The target is an SH3b domain-containing protein from Roseovarius, and the sequence shown may be one domain of it. Its site combines a largely hydrophobic surface of prolines, leucines and aromatic rings with an arginine-rich region of strands and loops. The binder is a 71-residue minibinder that presents both strands and a helix to this site.

Target sequence: MLTLTKRLIIMLSLLLPPAAALSQMDGHGPDAWQVTGVAPNDTLNVRTGPGTEHLVIGTFEHDATGLRMSTCVPFLTRQKYHQLTEAQRANLPPRWCLMTSPDRQTRGWVSAHYLQEDISGVHAEMEPSVAEAQALVRDLYSSFETASTVAANPFSPENRQAYFFASIAPQLSGRGADLLYDAQDFQGEVTRIAPDSDQPMLRGMITIEVDFTNWGQSQRAVFRLRADTARPGAPVRIFRIEHDGWEFP

Starting binder sequence: MIRYILYKVDDSGEEREIEPEEIRPGDDILVIVFDEGGNEIDASLLDAANALIVVKAVDKWSKQLEEIEKL

Predicted structure:
């Protein structure tokens, strides 16, 4: 049991395309990737599309880690792979994956031949976009709680687009404690800010739970986030906050 | 054959099924890919340009797989 589960991805890399062929990102565990098989004096080309005919638009260092995977082509399941003969497998096209660097400055297609799951990160406990979403929500609460001026308030016109999609920003006028605590007055503490344990990500939509007490009552706010793919680096932004019996917007 | 469905996702998270010809610059596109048995095998949220690349890749792959299976 243990050996089969632990080494299935590694053992199958000799017989199958990388496990990333099943781009099923559920947000559990460290779904981060690293560069492999690139010499120290060389880099991995990042391209506009899947194949060497596409223009190079950037590079990853030979030892890059924490890469985010969006999808890979072609779509070949393990079941289909096993149905093919050895001769048929030898004619499979190369696999290419759409990857994003941790700092979101480099995004594009790379050969999957040079990717492996990032198991070297002692700090990579969760999918990078889920980790980004958790950090964003933590920063929202911390910034609100410590703001001493209107300019420092995360809900101000100058700051709110760092947390929320631009399209919902006008609806944030006059909002603050009500969205964070379901109350105008807060007397309590935030006890947990964490991804949903069952479904931290579903089809790219991220769920972060905030548990808090207010006046002795336990409550939960649920934040829905996703990547804003229209922005450089596809930063994660909030599009919904849910409380017991109501939601924002 | 491998199939796909495209959804345009607005900023509130609402999804509207579209055809590839309806994709416009700046759109957020959820691309869902299904195997021959109708099982979902991929779901990715992509910008307009990469969504079109994936659509072309699905079409290309379907044709390639047919040829490979004849070997």
């Amino acid at each position: 049991m243990l050996t089969l589960t632990k080494r299935l991805i590694i053992m199958l890399s000799l017989l199958l395309p990388p496990a990333a062929a099943l781009s099923q990102m559920d947000g559990h565990g460290p779904d981060a990737w690293q560069v492999t098989g690139v010499a120290p004096n060389d880099t991995l080309n990042v391209r506009t599309g899947p194949g060497t005919e596409h223009l190079v638009i950037g590079t990853f260092e030979h030892d890059a880690t924490g890469l985010r995977m969006s999808t890979c082509v072609p779509f070949l399941t393990r079941q289909k792979y096993h149905q093919l003969t050895e001769a048929q497998r030898a004619n499979l096209p190369p696999r290419w994956c759409l990857m994003t660097s941790p700092d979101r400055q480099t995004r594009g297609w790379v050969s999957a031949h040079y990717l492996q799951e990032d198991i070297s990160g002692v700090h990579a406990e969760m999918e990078p976009s889920v980790a980004e979403a958790q950090a964003l929500v933590r920063d929202l609460y911390s910034s609100f709680e410590t703001a001493s001026t209107v300019a420092a308030n995360p809900f101000s016109p100058e700051n709110r687009q760092a947390y929320f999609f631009a399209s919902i920003a006008p609806q944030l006028s006059g909002r603050g404690a009500d969205l964070l605590y379901d109350a105008q007055d807060f007397q309590g503490e935030v006890t947990r800010i964490a991804p949903d344990s069952d479904q931290p990500m579903l089809r790219g939509m991220i769920t972060i739970e905030v548990d808090f007490t207010n006046w002795g009552q336990s409550q939960r706010a649920v934040f829905r986030l996703r990547a804003d793919t229209a922005r450089p680096g596809a930063p994660v932004r909030i599009f919904r906050i849910e409380h017991d019996g109501w939601e924002f917007p | 054959m491998i199939r796909y469905i495209l959804y345009k996702v607005d900023d509130s998270g609402e999804e509207r099924e579209i055809e590839p010809e309806e994709i416009r610059p700046g759109d957020d596109i959820l691309v869902i890919v299904f195997d021959e048995g109708g099982n979902e095998i991929d779901a990715s949220l992509l910008d307009a340009a990469n969504a079109l690349i994936v659509v072309k890749a699905v079409d290309k792959w379907s044709k390639q797989l047919e040829e490979i299976e004849k070997l």

All structures and effects described here come from a structure prediction model rather than experiment, and real binding may differ.

## Round 1: I32V

The predicted effect of I32V, in the binder's third strand, is positive. Valine rests against target R203 as isoleucine did, and binder S44 gains a hydrogen bond to the backbone of target S70. The smaller side chain may let the strands settle differently. This design becomes the running best.

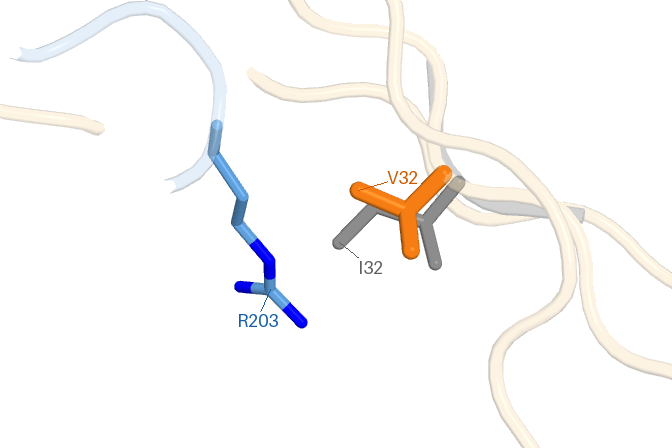
I32V beside target R203, with the old side chain in gray, the new one in orange and target residues in blue. Dashes in these pictures mark polar contacts in a single prediction; the text counts only contacts that most of the models share.

## Round 2: E14H

E14H leaves predicted binding about the same. Glutamate and histidine both only graze target R240 from the second strand, so the negative charge here seems to contribute little. The mutation is not kept.

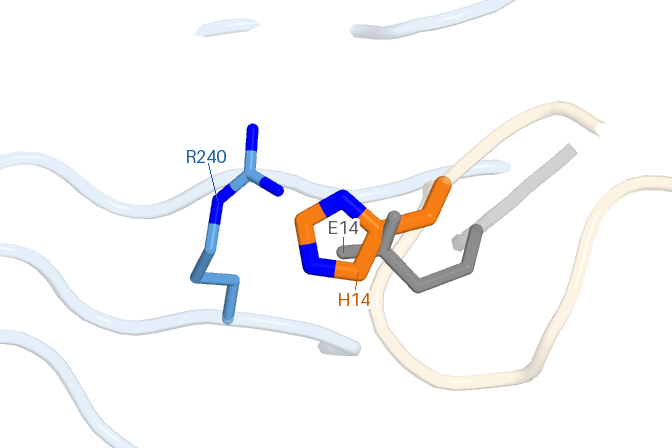
E14H beside target R240.

## Round 3: L46G

With L46G, the binder is predicted to bind more weakly. From the fourth strand, leucine lightly touches target S70, T71, L98, R107 and T229, while glycine retains only the last two. Binder S44 now meets T71 but loses its bond to S70. Leucine may be a useful space filler, and it stays.

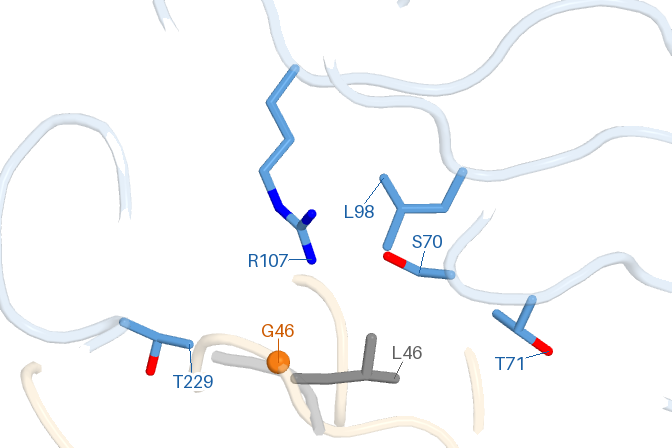
L46G with target S70, T71, L98, R107 and T229.

## Round 4: V54L

V54L, in the helix, has a neutral predicted effect. Leucine keeps valine's contact with target F75 and trades W109 for T71, while binder I53 gains target G49. The hydrophobic contacts seem redistributed without net benefit, and valine remains.

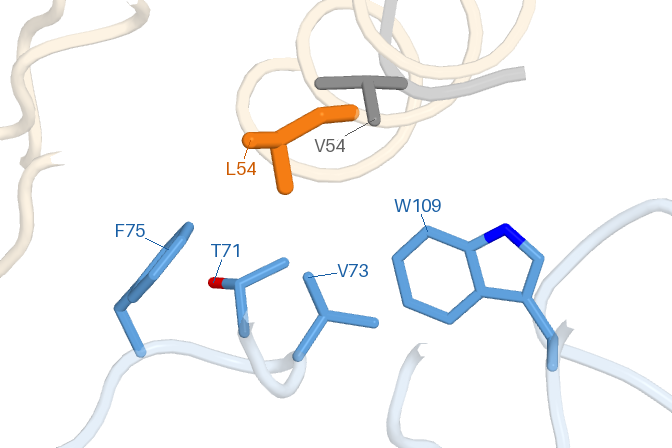
V54L with target T71, V73, F75 and W109.

## Round 5: L45I

The L45I design is predicted to bind more tightly. Leucine in this fourth-strand position lies against target R226, and isoleucine adds G204 and M205. Binder D28 also settles against target T229, although the S44 hydrogen bond disappears. Isoleucine's branching suits a strand and probably fits this surface better. It joins I32V in the running best.

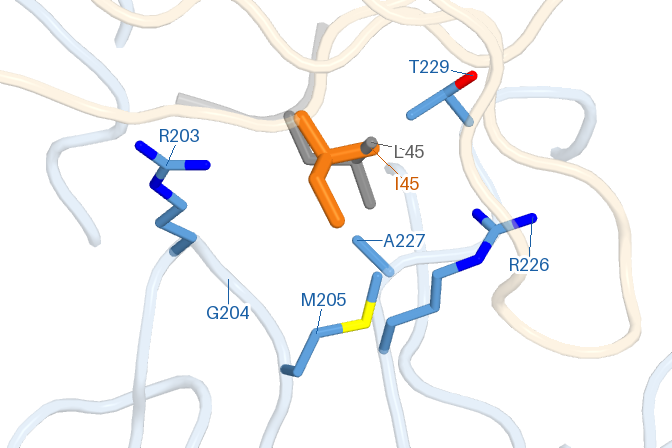
L45I with target G204, M205, R226 and their neighbours.

## Round 6: D11N

D11N makes little predicted difference. In this binder loop, asparagine preserves the contacts with target F165 and S167, including the hydrogen bond to S167. The salt bridge to target R226 becomes a hydrogen bond, apparently an adequate substitute. The mutation is not carried forward.

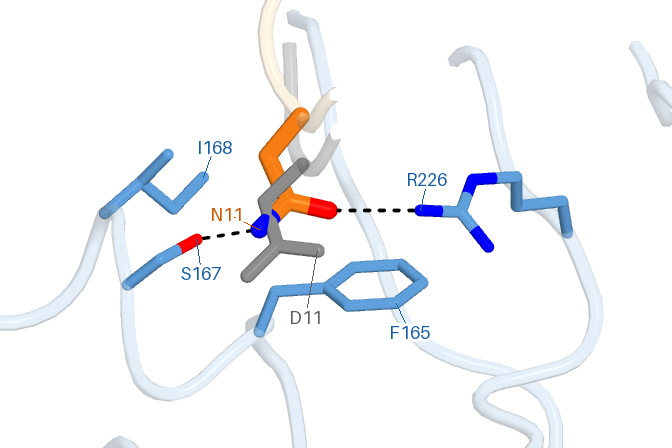
D11N with target F165, S167, I168 and R226.

## Round 7: L46T

For L46T, the predicted effect is negative. Residue 46 gains a backbone hydrogen bond to target T229, and binder D28 gains one to the backbone of target A230. These evidently do not make up for replacing leucine's broad, light contact with a short polar side chain. Leucine is retained.

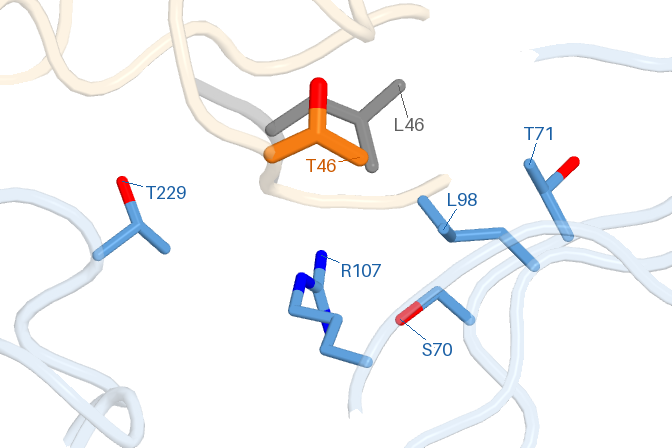
L46T with target S70, T71, L98, R107 and T229.

## Round 8: L65F

Predicted binding is essentially unchanged by L65F, in the helix. Leucine only skims target K80, whereas phenylalanine lies against both K80 and L84. The extra contact brings no evident gain, and the running best stands.

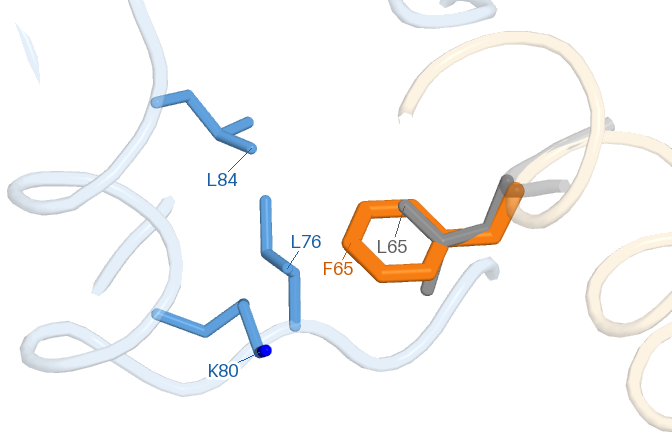
L65F with target L76, K80 and L84.

## Round 9: L46A

L46A is predicted to make the binder bind more weakly. Of leucine's target neighbours, alanine keeps only a faint contact with T229. A methyl group is nonpolar but probably too small to fill the same space, and the mutation is dropped.

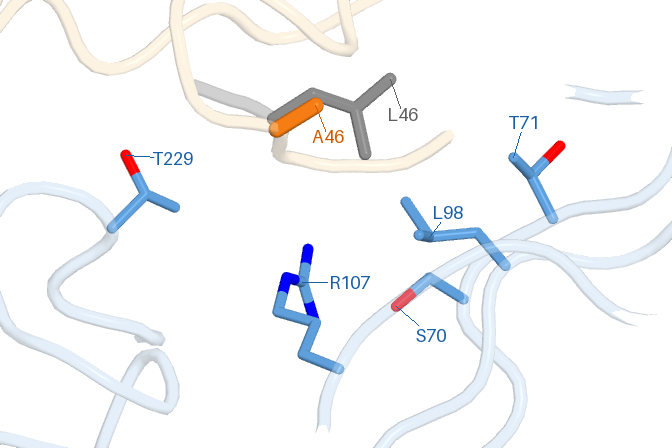
L46A with target S70, T71, L98, R107 and T229.

## Round 10: W61M

The predicted effect of W61M is neutral. Tryptophan reaches from the helix to target P74, F75, L76, L92 and P93 and donates a hydrogen bond to the F75 backbone. Methionine keeps only the prolines. New contacts from binder I41 to target F75, and from binder L65 to target K80 and L84, may compensate. Tryptophan stays.

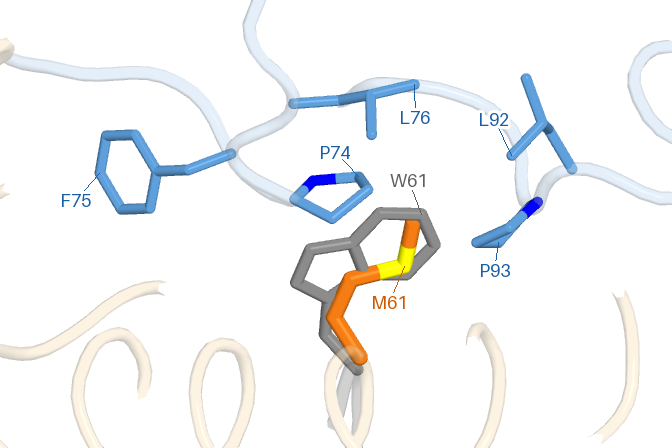
W61M with target P74, F75, L76, L92 and P93.

## Round 11: I68V

I68V, near the end of the helix, barely shifts predicted binding. Valine still meets target Q88, N91 and L92, though the backbone hydrogen bond to Q88 is lost. The smaller hydrophobic group appears sufficient, but it is not adopted.

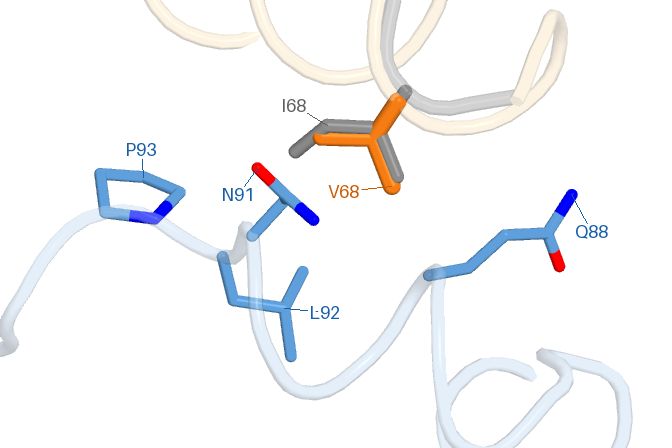
I68V with target Q88, N91, L92 and P93.

## Round 12: I45F

With phenylalanine in place of isoleucine, I45F is predicted to bind more weakly. The ring keeps target G204 and R226 but loses M205, which suggests that shape matters more here than bulk. The running best keeps isoleucine.

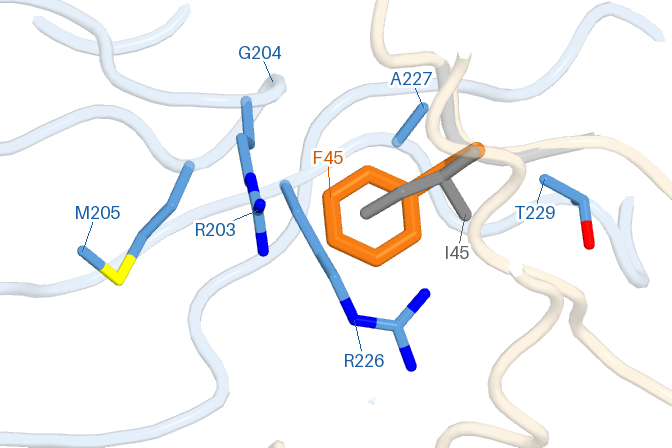
I45F with target G204, M205, R226 and their neighbours.

## Round 13: G13P

G13P has a negative predicted effect. Glycine, in the second strand, brushes target M205 and F239, while proline presses against F239 and R240. However, binder D11 and D28 both lose their salt bridges to target R226. Proline's constrained backbone may disturb the arrangement around that arginine, and glycine is kept.

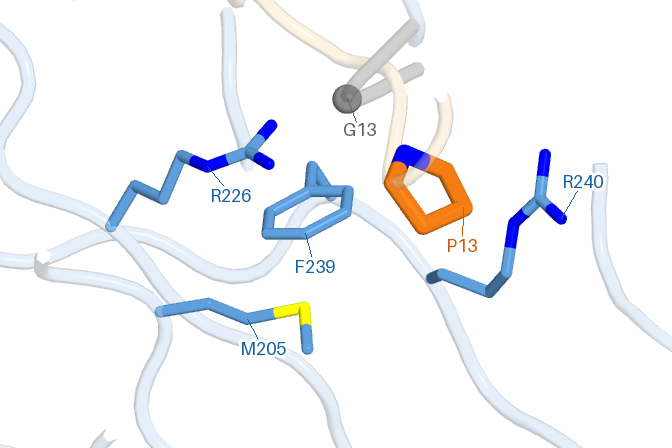
G13P with target M205, R226, F239 and R240.

## Round 14: D47Y

D47Y is predicted to bind much more weakly. In the running best, this fourth-strand aspartate only grazes target T229, while tyrosine lies against T229 and A230. These contacts do not explain so large a loss, though lost charge or awkward bulk might. The mutation is discarded.

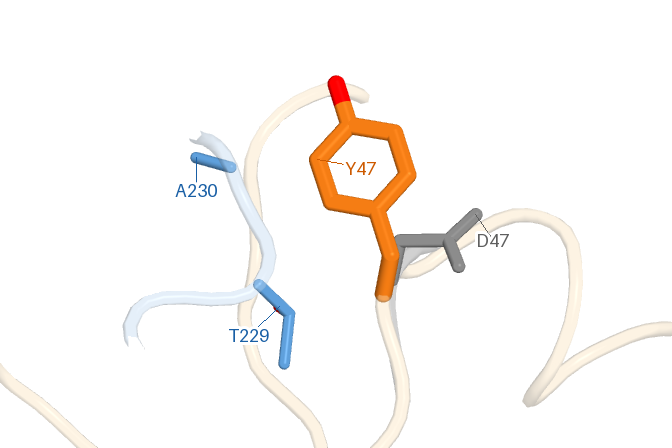
D47Y with target T229 and A230.

## Round 15: D28H

The predicted effect is negative for D28H, in the third strand. Aspartate forms a salt bridge with target R226 and hydrogen bonds to the side chain and backbone of T229. Histidine still bonds to T229 and touches D228 and A230, but loses the salt bridge and the bond to the backbone. Binder I45 also loses target M205. The carboxylate seems worthwhile despite the like charge of target D228, and it stays.

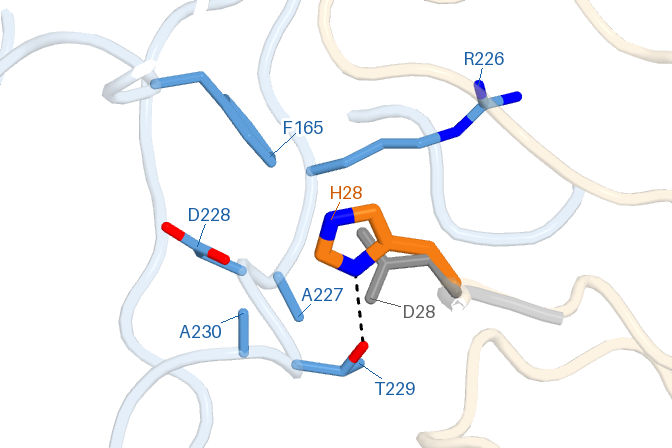
D28H with target R226, D228, T229 and A230.

## Round 16: L46M

The binder carrying L46M is predicted to bind more weakly. Methionine lightly touches target T71, R107 and T229 but misses S70 and L98. Since it is hydrophobic and similar in size, leucine's branched shape may be what counts. The running best is unchanged.

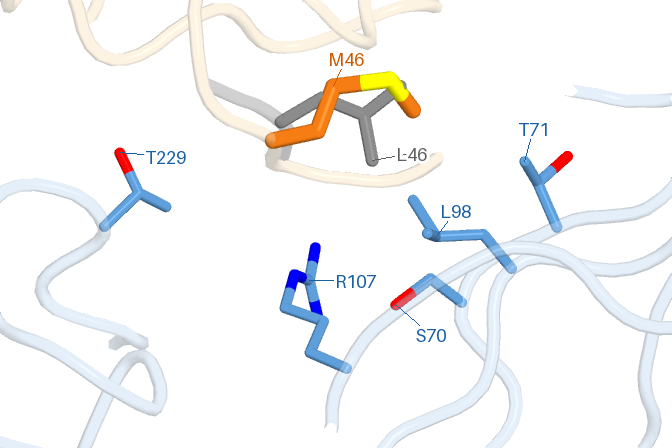
L46M with target S70, T71, L98, R107 and T229.

## Round 17: E40Q

E40Q has a strongly negative predicted effect. Glutamate in this binder loop lies along target R203 and forms a salt bridge with it, whereas glutamine hardly reaches it. Binder V32 loses R203 too, and a new salt bridge from binder E15 does not restore the design. The two side chains are nearly the same shape, so charge at this position is probably decisive. Glutamate is retained.

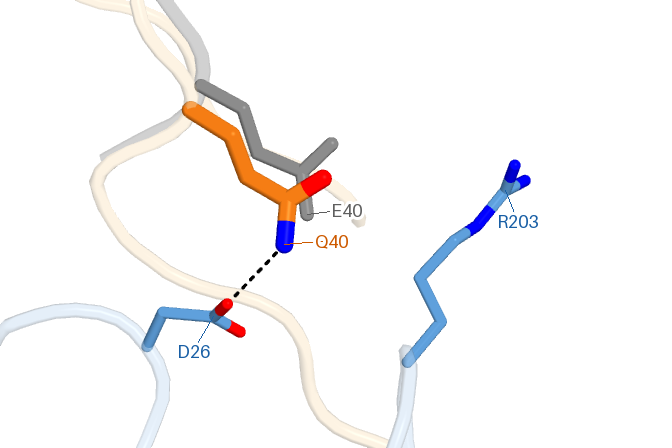
E40Q with target D26 and R203.

## Round 18: I45V

I45V yields a design predicted to bind more weakly. Valine shares isoleucine's branching but is a carbon shorter, and the close contacts with target G204, M205 and R226 fade or vanish. Reach seems to matter alongside shape, and isoleucine stays.

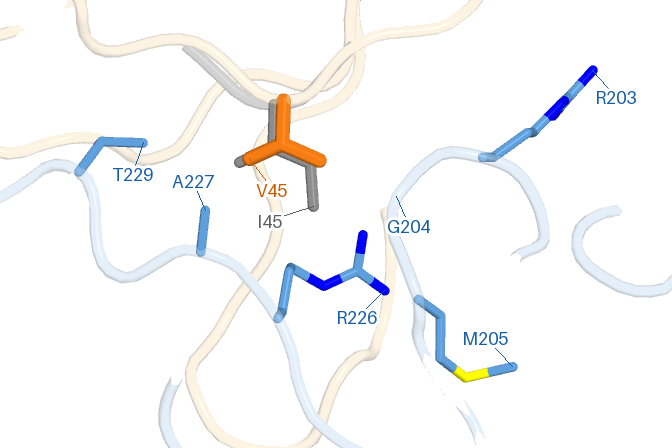
I45V with target G204, M205, R226 and their neighbours.

## What the target wants

The best design overall carries I32V and L45I. It is predicted to bind more tightly than the starting binder, with a confidently modelled interface.

Final binder sequence: MIRYILYKVDDSGEEREIEPEEIRPGDDILVVVFDEGGNEIDASILDAANALIVVKAVDKWSKQLEEIEKL

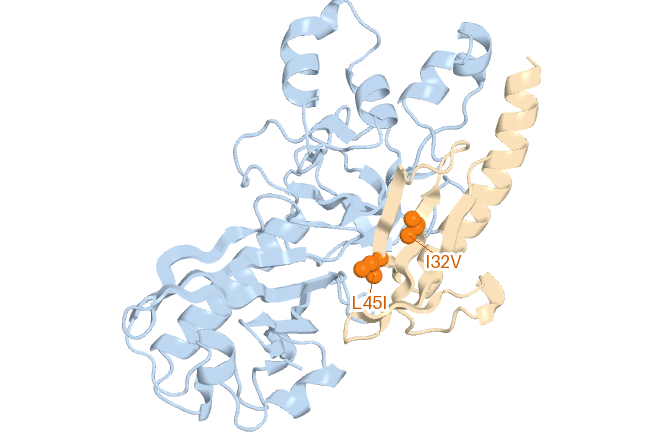
The final complex, with the target in pale blue, the binder in pale orange and the side chains that differ from the start as orange spheres.

The predictions favor well-placed carboxylates facing the target's arginines, above all binder E40 at R203 and also binder D28 at R226. Binder D11 can give up its charge when hydrogen bonding remains. Nearby, they favor specific aliphatic shapes in the binder: valine at 32, isoleucine at 45 to span target G204, M205 and R226, and leucine at 46, despite its light contacts.

The binder's helix covers the hydrophobic surface around target V73, F75, P93 and W109, and it appears more forgiving. Positions 54, 61, 65 and 68 each accept the other hydrophobic residue tried, without predicted gain.

The predictions argue most strongly against neutralizing binder E40 or putting tyrosine at 47. They also disfavor histidine at 28, proline at 13, a ring or a shorter chain at 45, and every replacement tried at 46.